Biochemist: The target is a Nitrospinaceae protein containing the N-terminal domain of the DNA replication/recombination mediator RecO: MALYKTRAIVLKSINLSESDRLVTFLTENSGKIKCVAKGARKVKNQFWGSLEPMSQVNLIYFGKENQNLYRLNQADIIDSSQLSAKILKKFIKEYIFWS

The starting design is a 68-residue minibinder: SPEVMRAFKKALKKIAKLEEDDKITDPKLNKMAFNAMRRLMRKMGRGDQSDSTMKSFISAVKEIAANV

A model of the two together, with the target as the first chain:
């Protein structure tokens, strides 16, 4: 079990349970990964909007090498430009399979 | 340009399908996909929706698709 750090782009974020989200990231160097973001649906959660599709984040995740599903520890927005997120989210929702 | 916009939309659908089907497994191709998306996000975030920006993304997706 180890902690991994990478830059990543959120590809997809869906509800997993009453309080959790399943998030797919495209990482800079480690391919595409899936993480459970525990508590991400709660009003006061540590991820606060960073898990929206096309958000660019500094990602910290936990698990074994080549695990199918990791635990998300941290996702901090890298770029504070909100215009890029809104424009790209519109295009992506129209043409990629997450809505 | 309507022609470039149509090709850009096709490229978005293509890369999304490749990712959903897990066709981009080569680490080099995966990094190309990350860089292509990151560059697109940065340019469109600055308001750059030009044909040149779209063409750069289209070219990157074509190269990735050709090598999966």
């Amino acid at each position: 079990m180890a902690l991994y750090k990478t830059r990543a782009i959120v590809l997809k974020s869906i509800n997993l349970s009453e309080s959790d989200r399943l998030v797919t990231f495209l990482t800079e160097n480690s391919g595409k990964i899936k993480c459970v973001a525990k508590g991400a649906r709660k009003v006061k959660n540590q991820f606060w909007g960073s898990l929206e599709p096309m958000s660019q984040v500094n990602l910290i995740y936990f698990g074994k090498e080549n695990q199918n599903l990791y635990r998300l520890n941290q996702a901090d927005i890298i770029d504070s430009s909100q215009l890029s997120a809104k424009i790209l989210k519109k295009f992506i929702k129209e043409y990629i399979f997450w809505s | 340009s309507p022609e470039v916009m149509r090709a850009f939309k096709k490229a978005l659908k293509k890369i999304a399908k490749l990712e959903e089907d897990d066709k981009i497994t080569d680490p080099k191709l995966n990094k190309m996909a990350f860089n292509a998306m990151r560059r697109l996000m940065r340019k469109m975030g600055r308001g750059d929706q030009s044909d040149s920006t779209m063409k750069s993304f289209i070219s990157a997706v074509k190269e990735i698709a050709a090598n999966v």

How does it sit?

Structural biologist: The structures and outcomes here are all computed rather than measured. The binder's first helix lies against target Phe91, Tyr95 and Ile96, while binder Glu19 and Asp22 form salt bridges with target Lys32. Its second helix crosses the target's strands, reaching from the loop at Gly31 to Leu88.

Biochemist: With that as the reference, would arginine in place of Asn30 and lysine in place of Phe34 make the binder better?

Structural biologist: Probably not; it looks worse, with no reliable pose. In the second helix, Asn30 touched target Gly31, and Phe34 covered a patch including target Arg7, Ile9 and Leu26. Lysine may suit that partly nonpolar surface poorly.

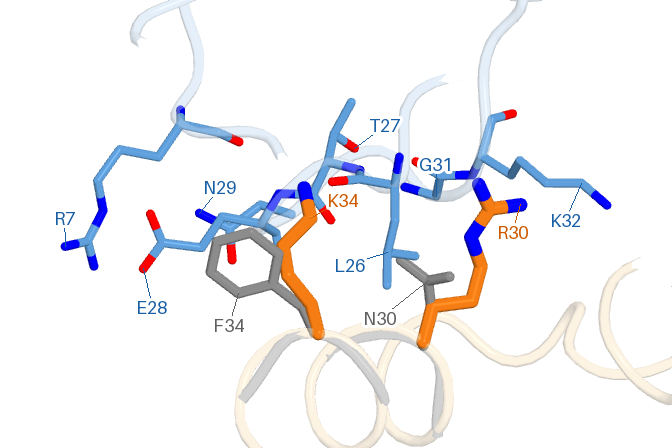
Binder Arg30 and Lys34 (orange) replace asparagine and phenylalanine (gray) near target Arg7, Leu26 and Gly31 (blue). Each close-up shows one of several predicted models, with close polar atoms joined by dashes; the text follows the consensus of the predictions, so the two can differ.

Biochemist: Evaluate leucine in place of Asn30: better binder, worse, or equivalent?

Structural biologist: Predicted worse. The mutant finds no convincing position, suggesting that the spot beside target Gly31 prefers a small polar amide to a hydrocarbon.

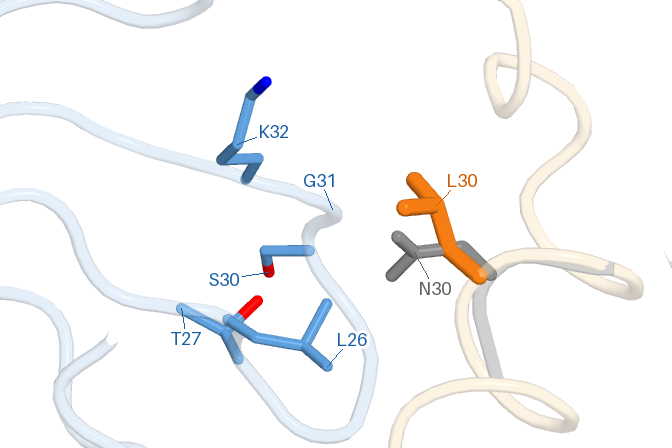
Leucine in place of binder Asn30, near target Thr27 and Gly31.

Biochemist: Do isoleucine in place of Phe34 and leucine in place of Arg38 impair binding?

Structural biologist: Yes, predicted binding is impaired, and the pose is uncertain. Removing Arg38 should ease repulsion from target Arg7, but sacrifices a hydrogen bond to target Gln56. The aromatic ring goes too, so either substitution could be responsible.

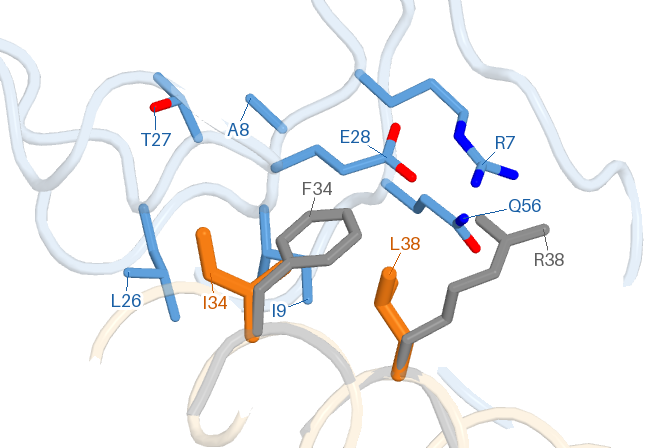
Binder substitutions Ile34 and Leu38, near target Arg7, Ile9 and Gln56.

Biochemist: Tell me what happens to affinity with arginine in place of Leu12, tyrosine in place of Lys13, glutamine in place of Glu20 and phenylalanine in place of Asn30.

Structural biologist: It is predicted to fall, and no clear pose emerges. Leu12 and Lys13 rested on target Tyr95, while Glu20 grazed target Lys32. Putting charge at a packing position may hurt, as may losing Asn30.

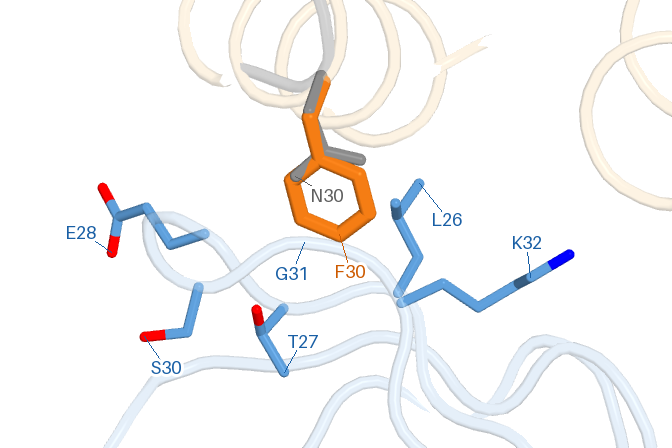
Phenylalanine in place of binder Asn30, near target Glu28 and Gly31.

Biochemist: In the model, do histidine in place of Lys9, arginine in place of Asn30, methionine in place of Phe34 and proline in place of Gly45 tighten or loosen the complex?

Structural biologist: They loosen the modelled complex, leaving its arrangement unclear. Lys9 had hydrogen-bonded to target Tyr95, and proline could distort the second helix near target Ser84, but the effects cannot be separated.

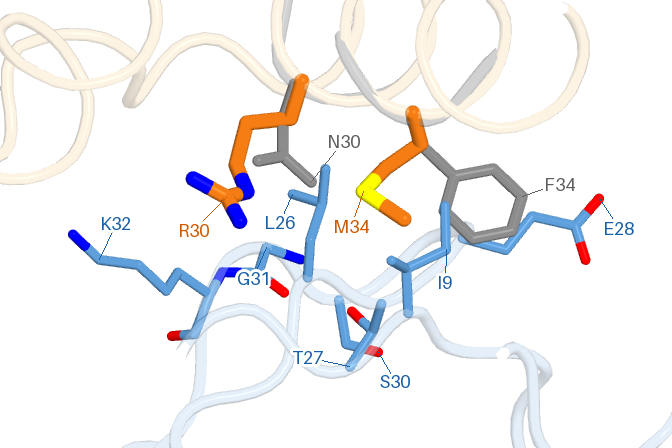
Binder substitutions Arg30 and Met34, near target Ile9, Leu26 and Gly31.

Biochemist: Would valine in place of Ala16 and arginine in place of Asn30 help?

Structural biologist: Probably not; the prediction is worse, without a dependable pose. Ala16 lay against target Ile96. Losing Asn30 may be explanation enough, so this says little about valine.

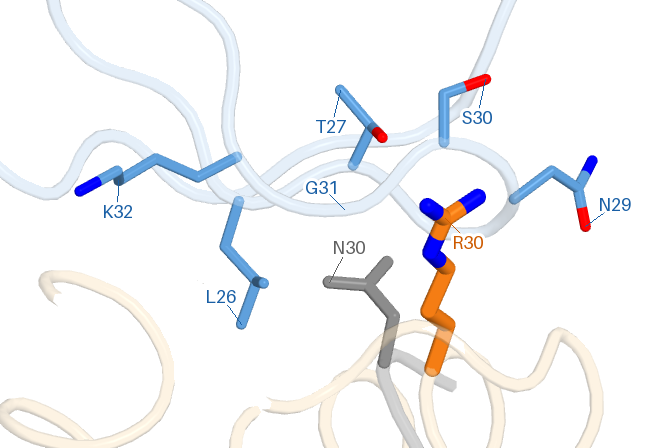
Arginine in place of binder Asn30, near target Gly31 and Lys32.

Biochemist: Evaluate aspartate in place of Glu20, glutamate in place of Phe34, methionine in place of Arg38 and leucine in place of Met44.

Structural biologist: A worse binder, as computed, and hard to place. Met44 had touched target Leu88 and Phe91. One suspect among the four is Glu34, which swaps a ring for negative charge near target Glu28.

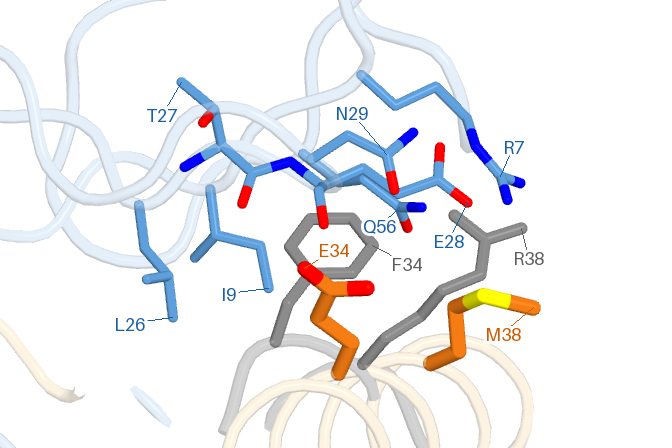
Binder substitutions Glu34 and Met38, near target Arg7, Glu28 and Gln56.

Biochemist: Do isoleucine in place of Glu19, tryptophan in place of Asp22, valine in place of Arg38 and leucine in place of Met41 impair binding?

Structural biologist: No, predicted binding improves greatly, and this mutant becomes the reference. Both salt bridges to target Lys32 go, but Ile19 keeps a backbone hydrogen bond to it and meets target Leu11. Trp22, in the loop, lies against target Leu26, Gly31 and Lys32. Val38 contacts target Ile9 and Gln56, and Leu41 retains target Ile9 and Met54. Nonpolar packing and relief of the repulsion from target Arg7 plausibly help, though no single substitution can take the credit.

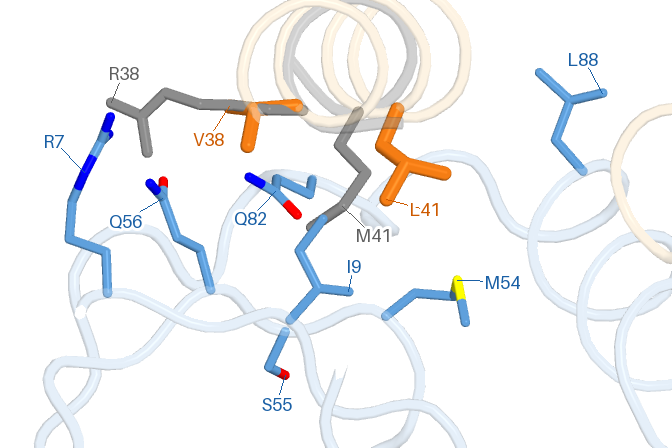
Binder substitutions Val38 and Leu41, near target Ile9, Met54 and Gln56.

Biochemist: What does arginine in place of Phe34 do to affinity?

Structural biologist: It sharply lowers predicted affinity, and no trustworthy pose remains. This isolates position 34: the ring spanning target Arg7 to Ile9 and Leu26 to Glu28 appears to be an anchor that a flexible, charged chain cannot replace.

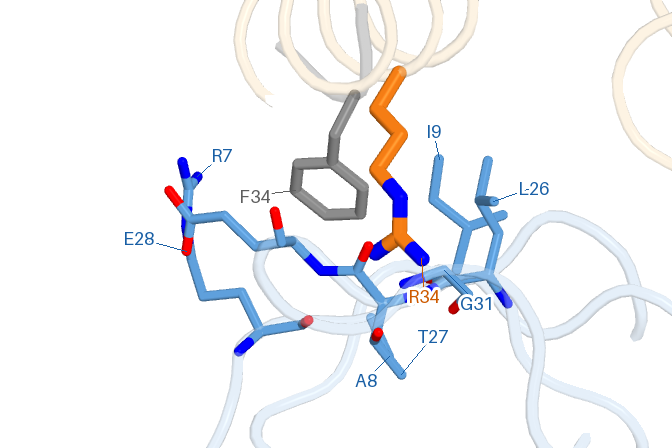
Arginine in place of binder Phe34, near target Arg7, Ile9 and Leu26.

Biochemist: Does isoleucine in place of Gly45 tighten or loosen the complex?

Structural biologist: It loosens the modelled complex. Glycine made a backbone hydrogen bond with target Gln82. Isoleucine instead meets target Ser84, the binder shifts, and its Val38 leaves target Ile9. There seems to be little room at this end of the helix.

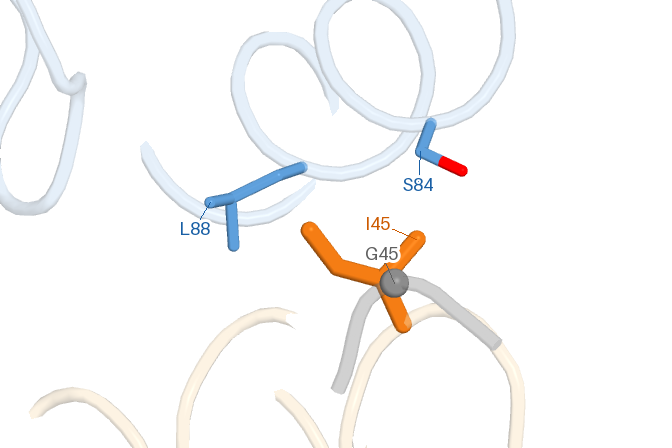
Isoleucine in place of binder Gly45, near target Ser84 and Leu88.

Biochemist: Would asparagine in place of Leu41 and serine in place of Asp48 improve the binder?

Structural biologist: Probably not; it looks worse. Asn41 hydrogen-bonds to the backbone of target Met54 but loses target Ile9, and binder Ile19 and Trp22 also lose contacts. Position 48 has no steady contact either way, so losing leucine's nonpolar packing is the likelier cause.

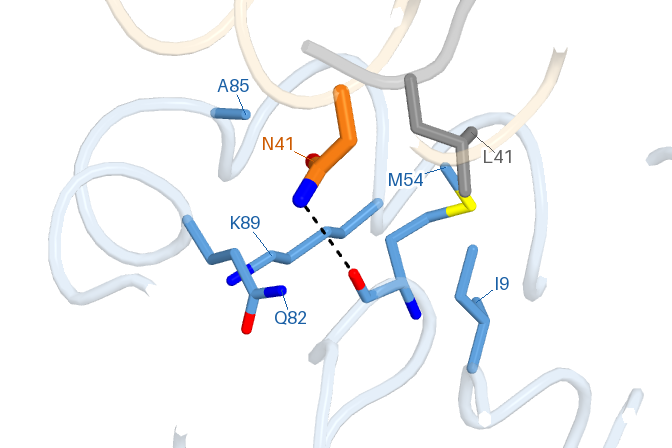
Asparagine in place of binder Leu41, near target Ile9 and Met54.

Biochemist: Evaluate arginine in place of both Phe34 and Met44.

Structural biologist: Predicted far worse, with no settled pose. Met44 had rested on target Leu88, but Arg34 was very damaging alone, so the effect of Arg44 is unknown.

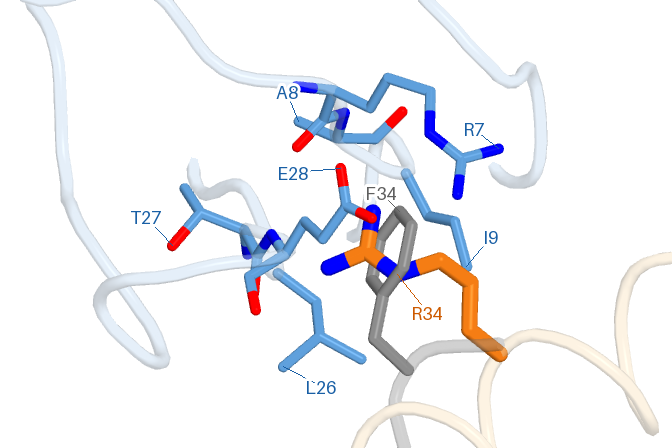
Arginine in place of binder Phe34, near target Ala8, Ile9 and Thr27.

Biochemist: Do arginine in place of Lys13 and leucine in place of Ala16 impair binding?

Structural biologist: No, they improve predicted binding, and both join the reference. The old residues touched target Tyr95. In a shifted pose the new ones keep it, with Arg13 adding target Phe91 and Leu16 adding target Ile92, which binder Leu12 now reaches too. Together they probably cover this hydrophobic helix face more fully.

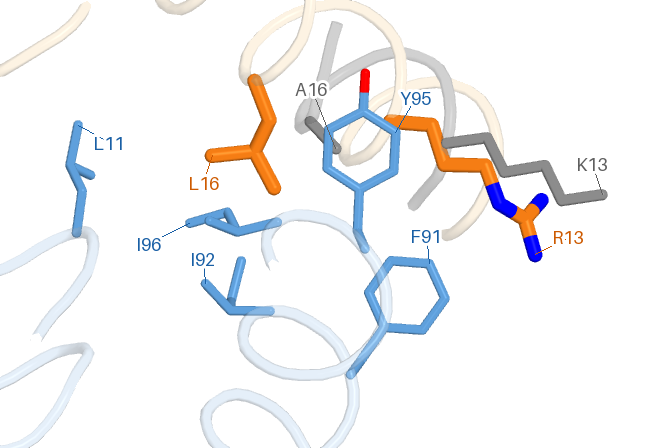
Binder substitutions Arg13 and Leu16, near target Phe91, Ile92 and Tyr95.

Biochemist: Tell me what glutamine in place of Ile19 and threonine in place of Lys31 do to affinity.

Structural biologist: They greatly lower the expected affinity. Ile19 nestled against target Leu26 and Lys32, whereas glutamine only brushes the target around Gly31. Thr31 hydrogen-bonds to the backbone of target Glu28 but gives up lysine's salt bridge to it. Either loss could matter.

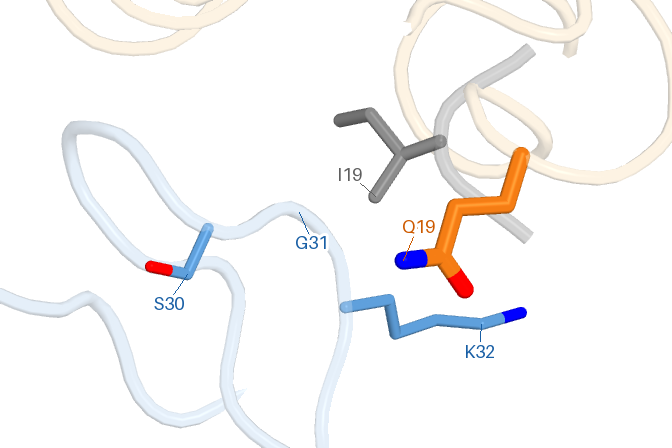
Glutamine in place of binder Ile19, near target Ser30, Gly31 and Lys32.

Biochemist: Do isoleucine in place of Phe34 and phenylalanine in place of Leu40 tighten or loosen the complex?

Structural biologist: They loosen the modelled complex markedly, leaving the pose in doubt. Isoleucine is nonpolar but may lack the ring's reach, while Phe40 might crowd target Leu88, where leucine sat.

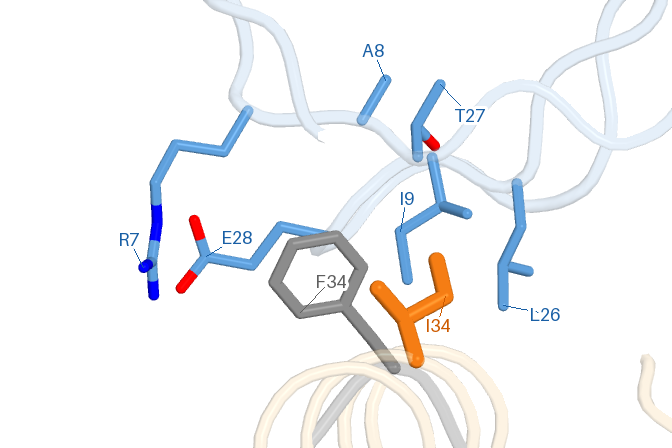
Isoleucine in place of binder Phe34, near target Arg7, Ile9 and Glu28.

Biochemist: Would valine in place of Ile19 make the binder better?

Structural biologist: Probably not; the prediction is about the same, so the reference keeps isoleucine. Valine loses target Leu26 but still lies against target Lys32, which is apparently enough.

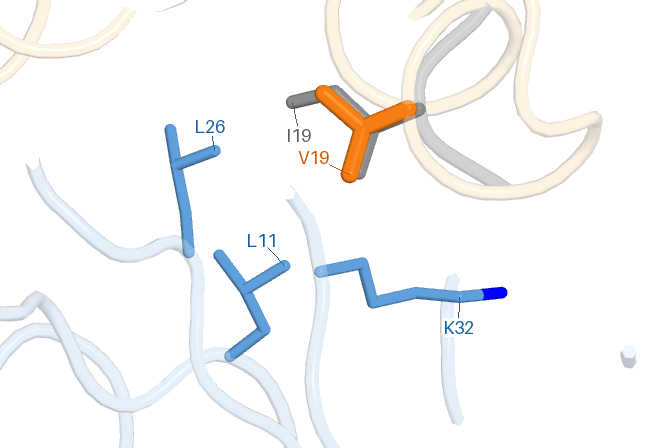
Valine in place of binder Ile19, near target Leu26 and Lys32.

Biochemist: Evaluate aspartate in place of Trp22.

Structural biologist: A better binder by prediction, and the new reference. Restoring the starting residue trades packing against target Lys32 for a salt bridge, while binder Met5 and Phe8 gain contact with target Phe91. Charge pairing seems to suit this loop better than bulk, so the earlier group of four may have succeeded despite tryptophan.

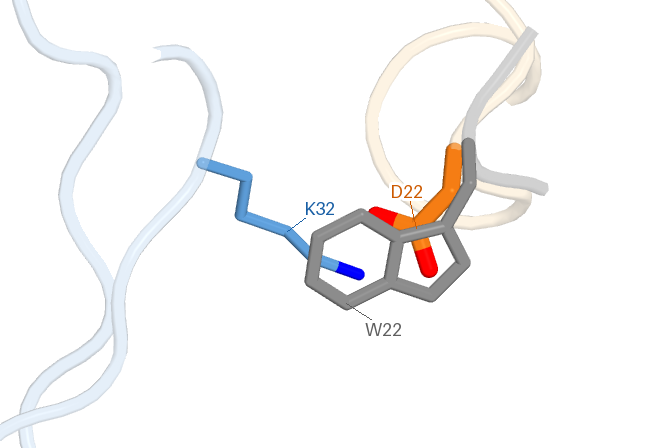
Aspartate in place of binder Trp22, near target Lys32.

Biochemist: Which design ranks highest overall?

Structural biologist: That one, predicted to be far better than the start, from which it differs by Arg13, Leu16, Ile19, Val38 and Leu41: SPEVMRAFKKALRKILKLIEDDKITDPKLNKMAFNAMVRLLRKMGRGDQSDSTMKSFISAVKEIAANV

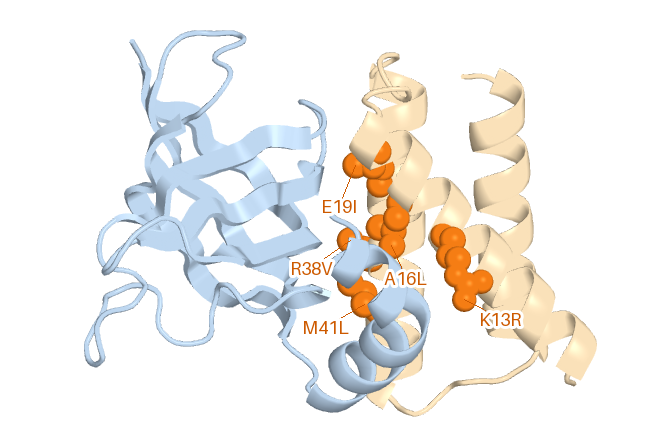
The final complex, with the target pale blue, the binder pale orange and side chains differing from the start as orange spheres.

Biochemist: What does this target want from a binder?

Structural biologist: The predictions favor an aromatic anchor, Phe34, on the target's strands, with nonpolar Met37, Val38 and Leu41 around target Ile9. On the first helix they favor leucines at 12 and 16 against target Ile92, and isoleucine or valine at 19 against target Lys32.

Polar partners surround that core. In the final model, binder Asn30 hydrogen-bonds to the target's backbone, and binder Arg13, Asp22 and Lys31 pair with target Glu94, Lys32 and Glu28 respectively, though of those three only Asp22 was assessed alone. The predictions argue against replacing Phe34 or Asn30, or adding bulk at Gly45. Less certainly, since those substitutions came with others, they disfavor polar side chains at binder positions 19 and 41.